# Side-chain choices in a minibinder against muscle fatty acid-binding protein

Target, muscle fatty acid-binding protein: MAAWVGKKYKMEKSEGFDDYMKALGVGMVLRKLGNSISPTVELVKEGDEYTFNTTSTFKNTTIKFKLGEEFEEETVDGRKVKSVCTLEGDNKLVHEQKGEKPTTIIREFTATDLTATMTAGNAKCVRYYKAV

Starting binder, 76 residues: GSMSLKSYKIKLLVEIIKRFDDEEFLEELVSEVLASSSPEEAVNIVRRLVRKVFGDLSFTLRFRDNDGEEVVIKIN

This is the structural model for those sequences.
Amino acid sequence: MAAWVGKKYKMEKSEGFDDYMKALGVGMVLRKLGNSISPTVELVKEGDEYTFNTTSTFKNTTIKFKLGEEFEEETVDGRKVKSVCTLEGDNKLVHEQKGEKPTTIIREFTATDLTATMTAGNAKCVRYYKAV
Amino acid sequence: GSMSLKSYKIKLLVEIIKRFDDEEFLEELVSEVLASSSPEEAVNIVRRLVRKVFGDLSFTLRFRDNDGEEVVIKIN
Repeated sequence: MAAWVGKKYKMEKSEGFDDYMKALGVGMVLRKLGNSISPTVELVKEGDEYTFNTTSTFKNTTIKFKLGEEFEEETVDGRKVKSVCTLEGDNKLVHEQKGEKPTTIIREFTATDLTATMTAGNAKCVRYYKAV
Repeated sequence: GSMSLKSYKIKLLVEIIKRFDDEEFLEELVSEVLASSSPEEAVNIVRRLVRKVFGDLSFTLRFRDNDGEEVVIKIN
């Protein structure tokens, strides 16, 4: 059983997020808001379809995907990109966002923690979540 | 209704960002509202900065609290 099944994770600490958002071209107003929110996330599997939910006071988003299959999403900052998600083992979700400013989001789940490592160009952000 | 001060400030700012695109106004507003110590102070900052930049402008902001009740704020 994967560590994330039936769990939600609340962000508690963030390192490098302002620079990551700058690298993506996010303006100062949205960066100030982004630095002030602590989202809750959840990964759900039904059959071969995955749903990744993000809940925050700013915005709620949902993406749905099958592993290895390209899908279209709108990022929180409003870019429309094509993405692919894969799993390494049961608990490491690799999320590639393609496009002009490609990003990689690596999410490593345990029963108690989620660590999201996010890169765009030379900017690296690590966000630390706890199971709630 | 019930919500934390931080949640109140974020929801207030989200509604303002929907209505205005003046970057200097929004930068000052976001900084001051996030630094405020109460919902009343946050709303008074919005009223003051709207009046300063746009003059006499009236509108209503609406968002929901944790209980699903509508929060209605008049800016005038």

The site on the target combines helical residues (Met28, Val29, Lys32, Leu33, Ser36) with loop residues (Ile37, Ser38, Thr57, Phe58), so hydrophobic side chains lie beside hydroxyl groups and a positive charge. The binder meets it with helix 1, bearing Lys6, Ile10, Leu13, Val14 and Ile17, and helix 2, bearing Leu26, Glu27, Val30 and Ser31.

Every structure and effect on binding described here comes from computation rather than experiment. Each design changes the best binder so far, called the incumbent, and is compared with it.

## 1. Glu27Arg

Glu27, in binder helix 2, rests against target Met28. What does reversing its charge with Glu27Arg do?

Result: The design underperforms the incumbent in silico and is set aside. It cannot be placed reliably on the target, so its contacts are unknown; repulsion from target Lys32 is one possible cause.

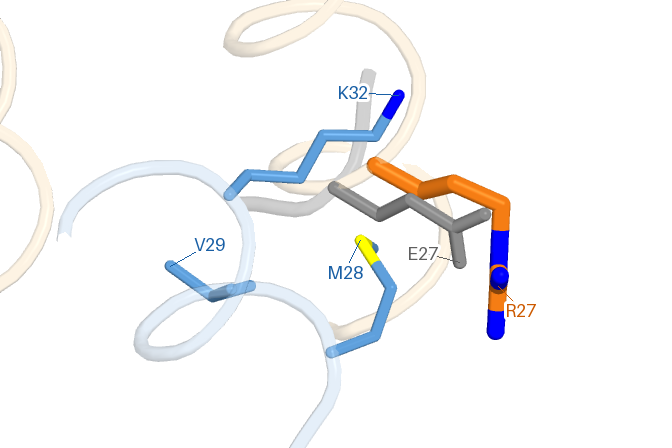
Glu27Arg near target Met28, Val29 and Lys32, with the old side chain gray, the new one orange and target residues blue. Dashes in these pictures mark polar contacts in a single prediction; only those that persist from model to model count as bonds in the text.

## 2. Ser7Asp

Ser7, in binder helix 1, only grazes target Thr57. How does Ser7Asp fare?

Result: It outperforms the incumbent in silico and is carried forward. Asp7 sits against target Thr57, probably because the longer side chain brings a hydrogen-bond acceptor within reach of that loop.

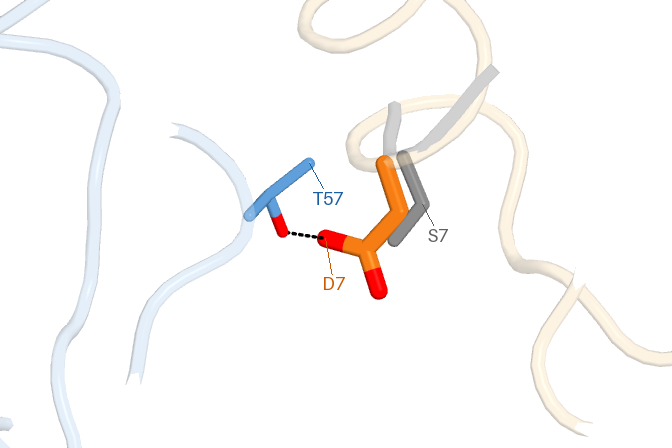
Ser7Asp beside target Thr57.

## 3. Val30Met + Ser31Asp

On binder helix 2, Val30 touches target Lys32 and Ser31 hydrogen-bonds to it. What follows from Val30Met + Ser31Asp?

Result: The pair outperforms in silico by a wide margin, and both changes stay. Met30 spreads across target Val29, Lys32 and Leu33, while Asp31 forms a salt bridge with that lysine. Binder Lys6 shifts from target Ser36 to Ser38, and binder Leu13 leaves target Leu33. Broader hydrophobic cover and charge pairing may both contribute.

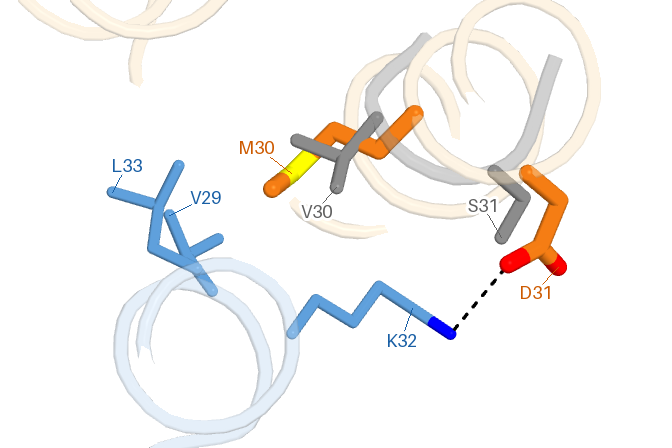
Val30Met + Ser31Asp with target Val29, Lys32 and Leu33.

## 4. Met30Val + Lys74Arg

Binder Met30 covers target Val29, Lys32 and Leu33, whereas Lys74, in binder strand 2, makes no lasting target contact. How does Met30Val + Lys74Arg compare?

Result: In silico it underperforms, and the incumbent stands. Val30 reaches only target Lys32, and Arg74 remains uninvolved. Neighboring contacts rearrange, and binder Asp7 loses a hydrogen bond to target Thr57. The shorter reach at position 30 is the likelier cause.

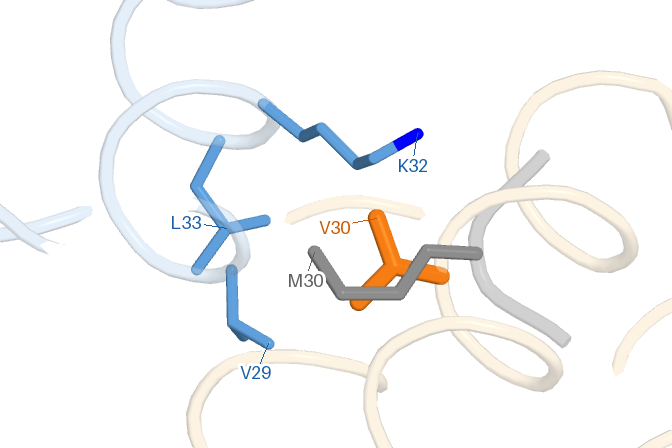
Met30Val with target Val29, Lys32 and Leu33.

## 5. Met30Ile + Asp31Leu

Binder Met30 lies over target Val29, Lys32 and Leu33, and binder Asp31 pairs with the lysine. What is the effect of Met30Ile + Asp31Leu?

Result: This design greatly underperforms in silico and is dropped. No dependable bound structure emerges. Leucine cannot form the salt bridge, and branched isoleucine may lack methionine's reach, but their effects cannot be separated.

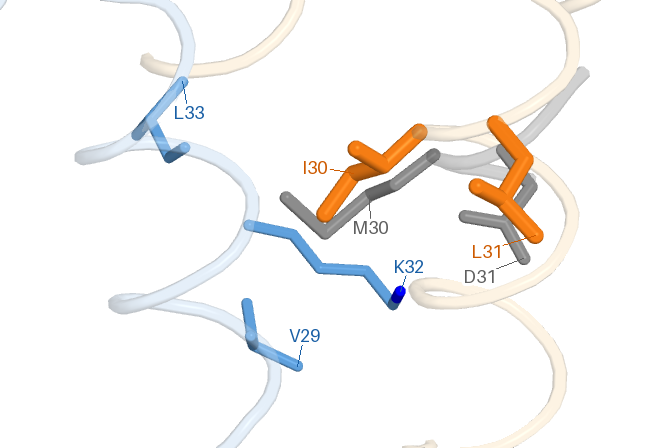
Met30Ile + Asp31Leu near target Val29, Lys32 and Leu33.

## 6. Val14Phe

Val14, in binder helix 1, contacts target Phe58. What happens when Val14Phe puts an aromatic ring there?

Result: The change underperforms heavily in silico, so valine stays. Phe14 still meets target Phe58, and the contacts do not explain the loss. The ring may be too bulky for the space.

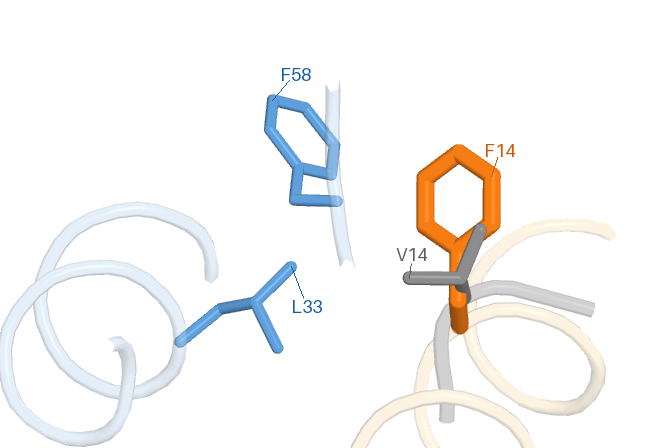
Val14Phe with target Leu33 and Phe58.

## 7. Val14Ile + Glu27Leu

Binder Val14 touches target Phe58, and binder Glu27 now lies against target Met28 and Lys32. Where does Val14Ile + Glu27Leu rank?

Result: It outperforms in silico and becomes the incumbent. Ile14 adds target Leu33 to valine's contact, Leu27 adds target Val29 to glutamate's, and binder Ile10 also reaches target Leu33. Fuller burial of the hydrophobic surface is a plausible reason, though neither change earns the credit alone.

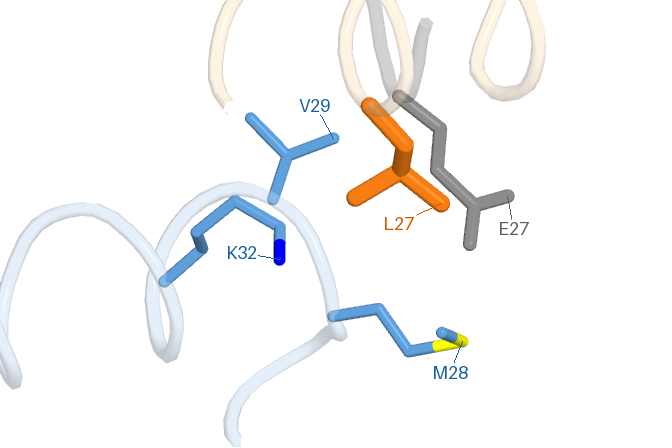
Glu27Leu with target Met28, Val29 and Lys32.

## 8. Lys6Asn + Asp31Gln

Lys6, in binder helix 1, hydrogen-bonds to target Ser38 and the backbone of target Ser36; binder Asp31 pairs with target Lys32. What comes of neutralizing both with Lys6Asn + Asp31Gln?

Result: The design underperforms sharply in silico and is not kept. Asn6 retains only the backbone bond, Gln31 merely brushes target Lys32, and binder Leu27 loses that lysine. The amides probably replace neither lysine's length nor aspartate's charge.

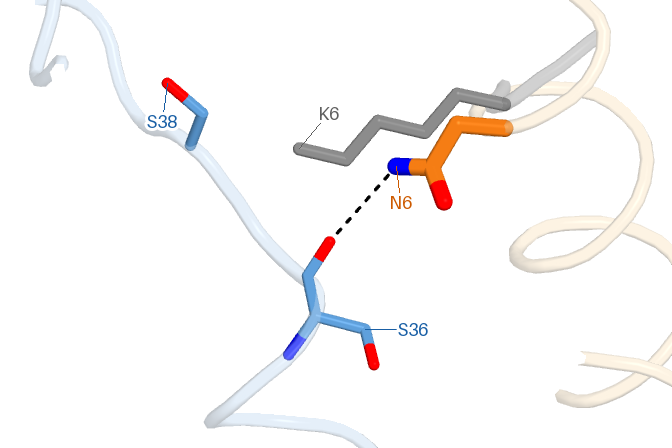
Lys6Asn beside target Ser36 and Ser38.

## 9. Ile14Thr

Binder Ile14 sits against target Leu33 and Phe58. How does the smaller, more polar side chain of Ile14Thr do?

Result: Threonine underperforms isoleucine in silico, leaving the incumbent in place. Thr14 keeps target Phe58 but loses Leu33. Together with Val14Phe, this suggests that the position suits a medium-sized aliphatic residue.

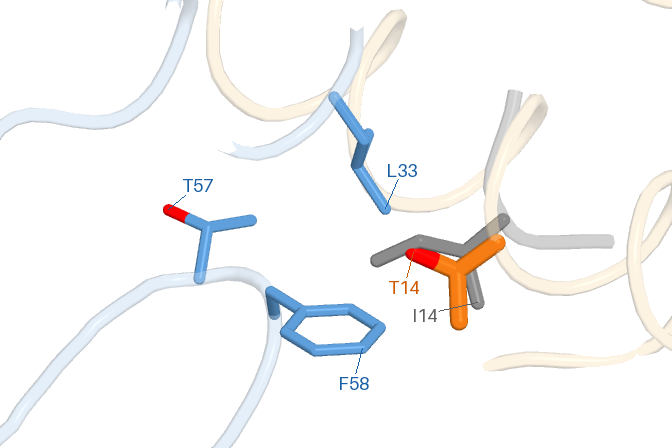
Ile14Thr with target Leu33, Thr57 and Phe58.

## 10. Ile10Val + Ile17Arg

In helix 1, binder Ile10 contacts target Leu33, Ser36, Ile37 and Thr57, and binder Ile17 contacts target Val29. What does Ile10Val + Ile17Arg bring?

Result: By a large margin, it underperforms in silico and is discarded. Val10 keeps only target Ser36, Arg17 moves to target Leu30, and binder Ile14 loses target Leu33. A shrunken central side chain and a charge beside hydrophobic surface could each be costly.

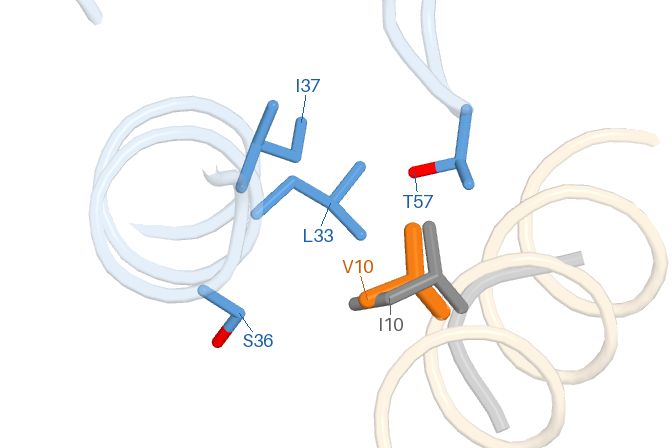
Ile10Val among target Leu33, Ser36, Ile37 and Thr57.

## 11. Asp7Leu

Binder Asp7 hydrogen-bonds to target Thr57. What if Asp7Leu substitutes a nonpolar side chain of similar shape?

Result: Leucine greatly underperforms in silico, and aspartate is retained. Leu7 touches target Thr57 without the hydrogen bond, and binder Lys11 loses contact with that threonine. The polar interaction seems to matter more here than simple contact.

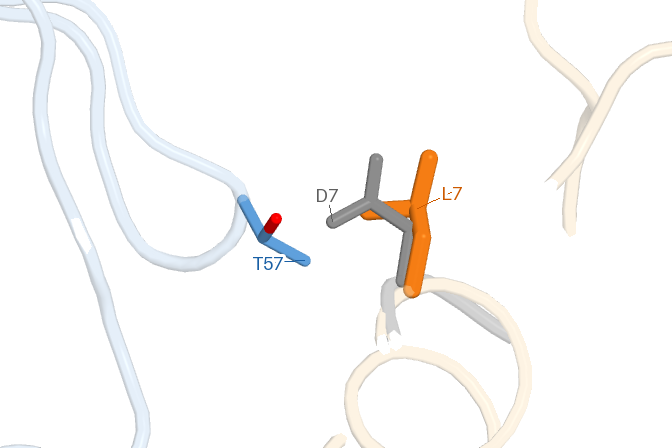
Asp7Leu beside target Thr57.

## 12. Ile17Phe

Binder Ile17 leans on target Val29. How does enlarging it with Ile17Phe turn out?

Result: The design strongly underperforms in silico and is set aside. Phe17 touches target Val29 and Leu33, but binder Ile14 loses its contact with the latter. The ring may gain ground at the expense of a better-fitting neighbor.

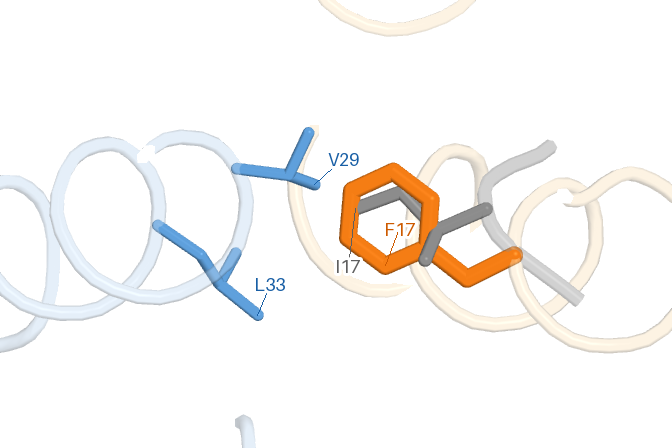
Ile17Phe with target Val29 and Leu33.

## 13. Leu27Glu + Leu34Glu

Along helix 2, binder Leu27 contacts target Met28, Val29 and Lys32, and binder Leu34 contacts target Ser36. What do the added acids of Leu27Glu + Leu34Glu do?

Result: Together they underperform severely in silico, and both leucines stay. Glu27 loses target Val29, Glu34 has no persistent partner, and binder Ile10 loses target Leu33. Despite the target's nearby lysine, negative charge apparently cannot replace this nonpolar contact.

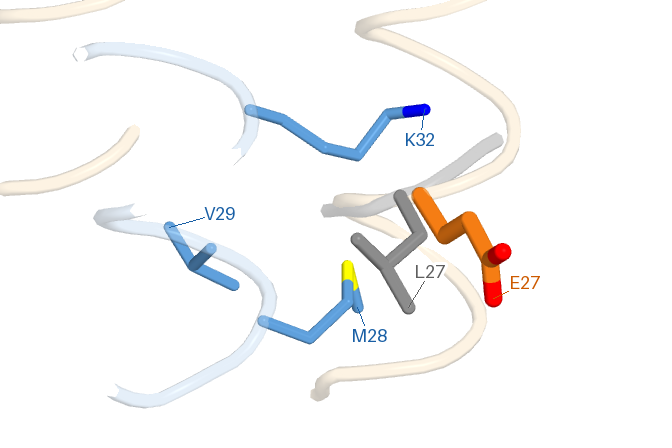
Leu27Glu with target Met28, Val29 and Lys32.

## 14. Ile10Arg + Leu34Tyr

Binder Ile10 nestles among target Leu33, Ser36, Ile37 and Thr57, while binder Leu34 meets target Ser36. How does Ile10Arg + Leu34Tyr fare?

Result: In silico the pair far underperforms the incumbent, which stands. The bound arrangement is uncertain. Burying a long, charged arginine is a likely problem, although tyrosine's bulk may contribute.

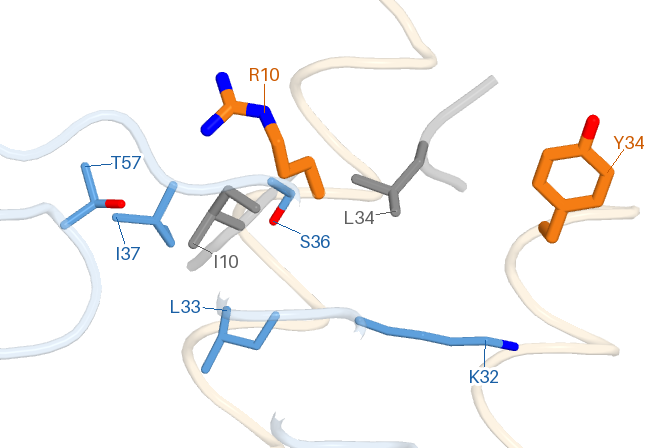
Ile10Arg + Leu34Tyr near target Lys32, Leu33, Ser36, Ile37 and Thr57.

## 15. Met30Asp

In the incumbent, Met30 lies against target Lys32 and Leu33. What happens when Met30Asp places an acid near that lysine?

Result: It underperforms drastically in silico, so methionine remains. The prediction settles on no trustworthy complex. Position 30 probably needs to cover the leucine and the lysine's hydrocarbon stem, a poor role for a short carboxylate.

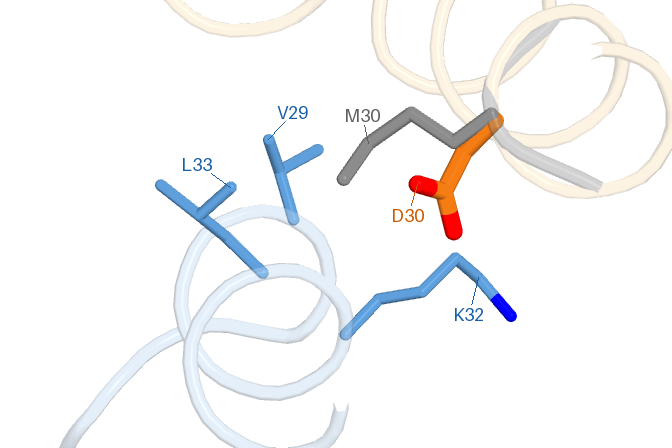
Met30Asp, laid onto the earlier design's pose, with target Val29, Lys32 and Leu33.

## 16. Lys6Leu + Lys11Gln

Binder Lys6 hydrogen-bonds to target Ser36 and Ser38, and Lys11, on the same binder helix, touches target Thr57. What is the effect of Lys6Leu + Lys11Gln?

Result: The combination greatly underperforms in silico and is dropped. Gln11 gains a hydrogen bond to the backbone of target Thr57, but Leu6 scarcely reaches target Ser36. Losing the bonds at position 6 plausibly outweighs that gain.

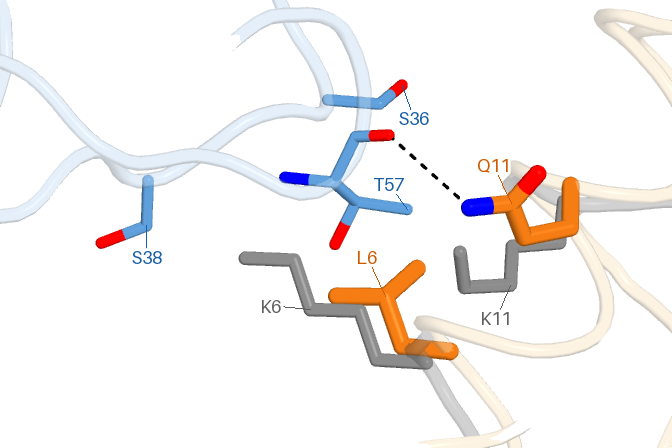
Lys6Leu + Lys11Gln with target Ser36, Ser38 and Thr57.

## 17. Asp7Thr + Asp31His

Binder Asp7 hydrogen-bonds to target Thr57, and binder Asp31 forms the salt bridge with target Lys32. How does Asp7Thr + Asp31His compare?

Result: It underperforms in silico by a wide margin, and both aspartates stay. Its placement is too uncertain to assign contacts. Both replacements are polar, which suggests that at least one position depends on the carboxylate's charge or shape.

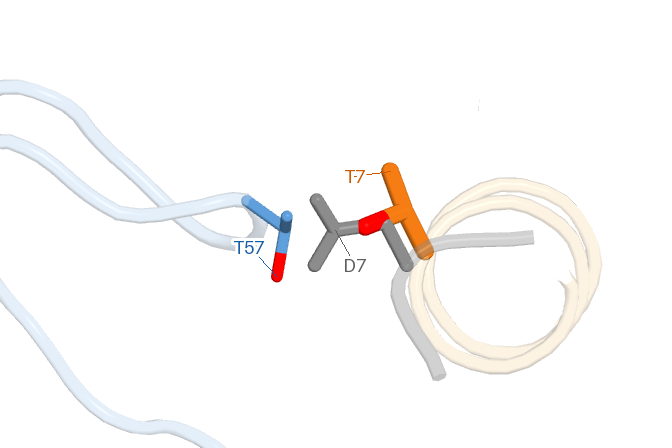
Asp7Thr near target Thr57.

## 18. Ile17Trp

Binder Ile17 contacts target Val29. What follows when Ile17Trp installs an indole ring?

Result: Tryptophan underperforms heavily in silico and is not adopted. It trades target Val29 for Leu30, Leu33 and Phe58. Binder Ile10 and Ile14 both lose target Leu33, and binder Asp7 loses its hydrogen bond. As with phenylalanine, bulk here appears to unseat the rest of helix 1.

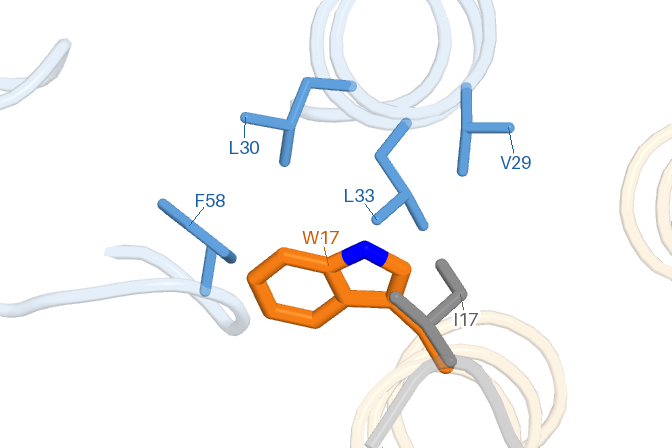
Ile17Trp with target Val29, Leu30, Leu33 and Phe58.

## 19. Glu23Phe

Glu23, in binder helix 2, only skims target Met28 and Val29. What does making it hydrophobic with Glu23Phe do?

Result: The design strongly underperforms in silico, and the incumbent stands. Phe23 makes closer contact with both target residues, so the contacts leave this outcome unexplained.

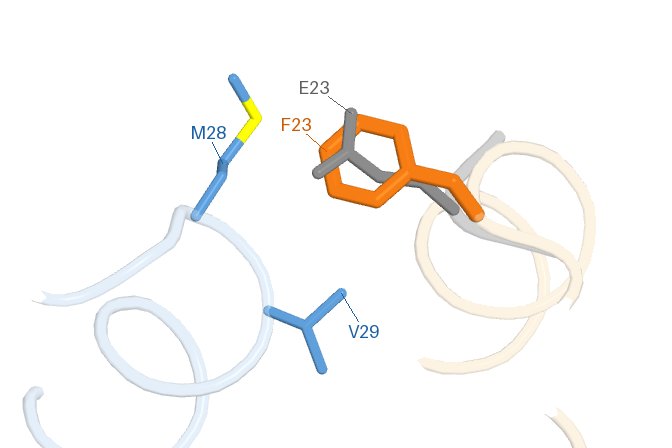
Glu23Phe beside target Met28 and Val29.

## The best design and what the target favors

The best design overall carries Ser7Asp + Val14Ile + Glu27Leu + Val30Met + Ser31Asp. It far outperforms the start in silico, and its interface is predicted with confidence.

Final sequence: GSMSLKDYKIKLLIEIIKRFDDEEFLLELMDEVLASSSPEEAVNIVRRLVRKVFGDLSFTLRFRDNDGEEVVIKIN

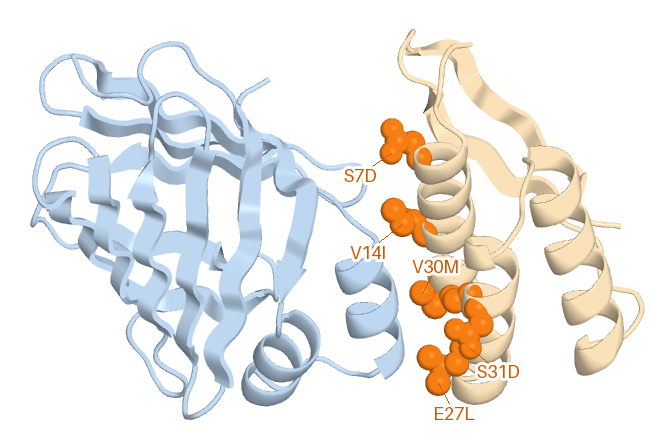
The whole final complex, with the target pale blue, the binder pale orange and side chains that differ from the start as orange spheres.

The predictions favor an aliphatic center. On binder helix 1, isoleucines at 10, 14 and 17 cover target Val29, Leu33, Ile37 and Phe58. On helix 2, Leu26, Leu27 and a long, flexible Met30 cover target Met28, Val29, Lys32 and Leu33, while binder Leu34 meets target Ser36.

Around that center, they favor matched polar partners: a long hydrogen-bond donor at binder position 6 for target Ser36 and Ser38, aspartate at 7 for target Thr57, and aspartate at 31 for target Lys32. The preferences at binder positions 6, 10, 31 and 34 rest on combined changes and are less certain, and position 26 is never varied.

The predictions argue against aromatic rings at binder positions 14, 17 and 23, charges in the aliphatic center, and removal of the polar partners. Extra contact is not enough for better predicted binding, especially when a larger side chain costs its neighbors their own hold on the target.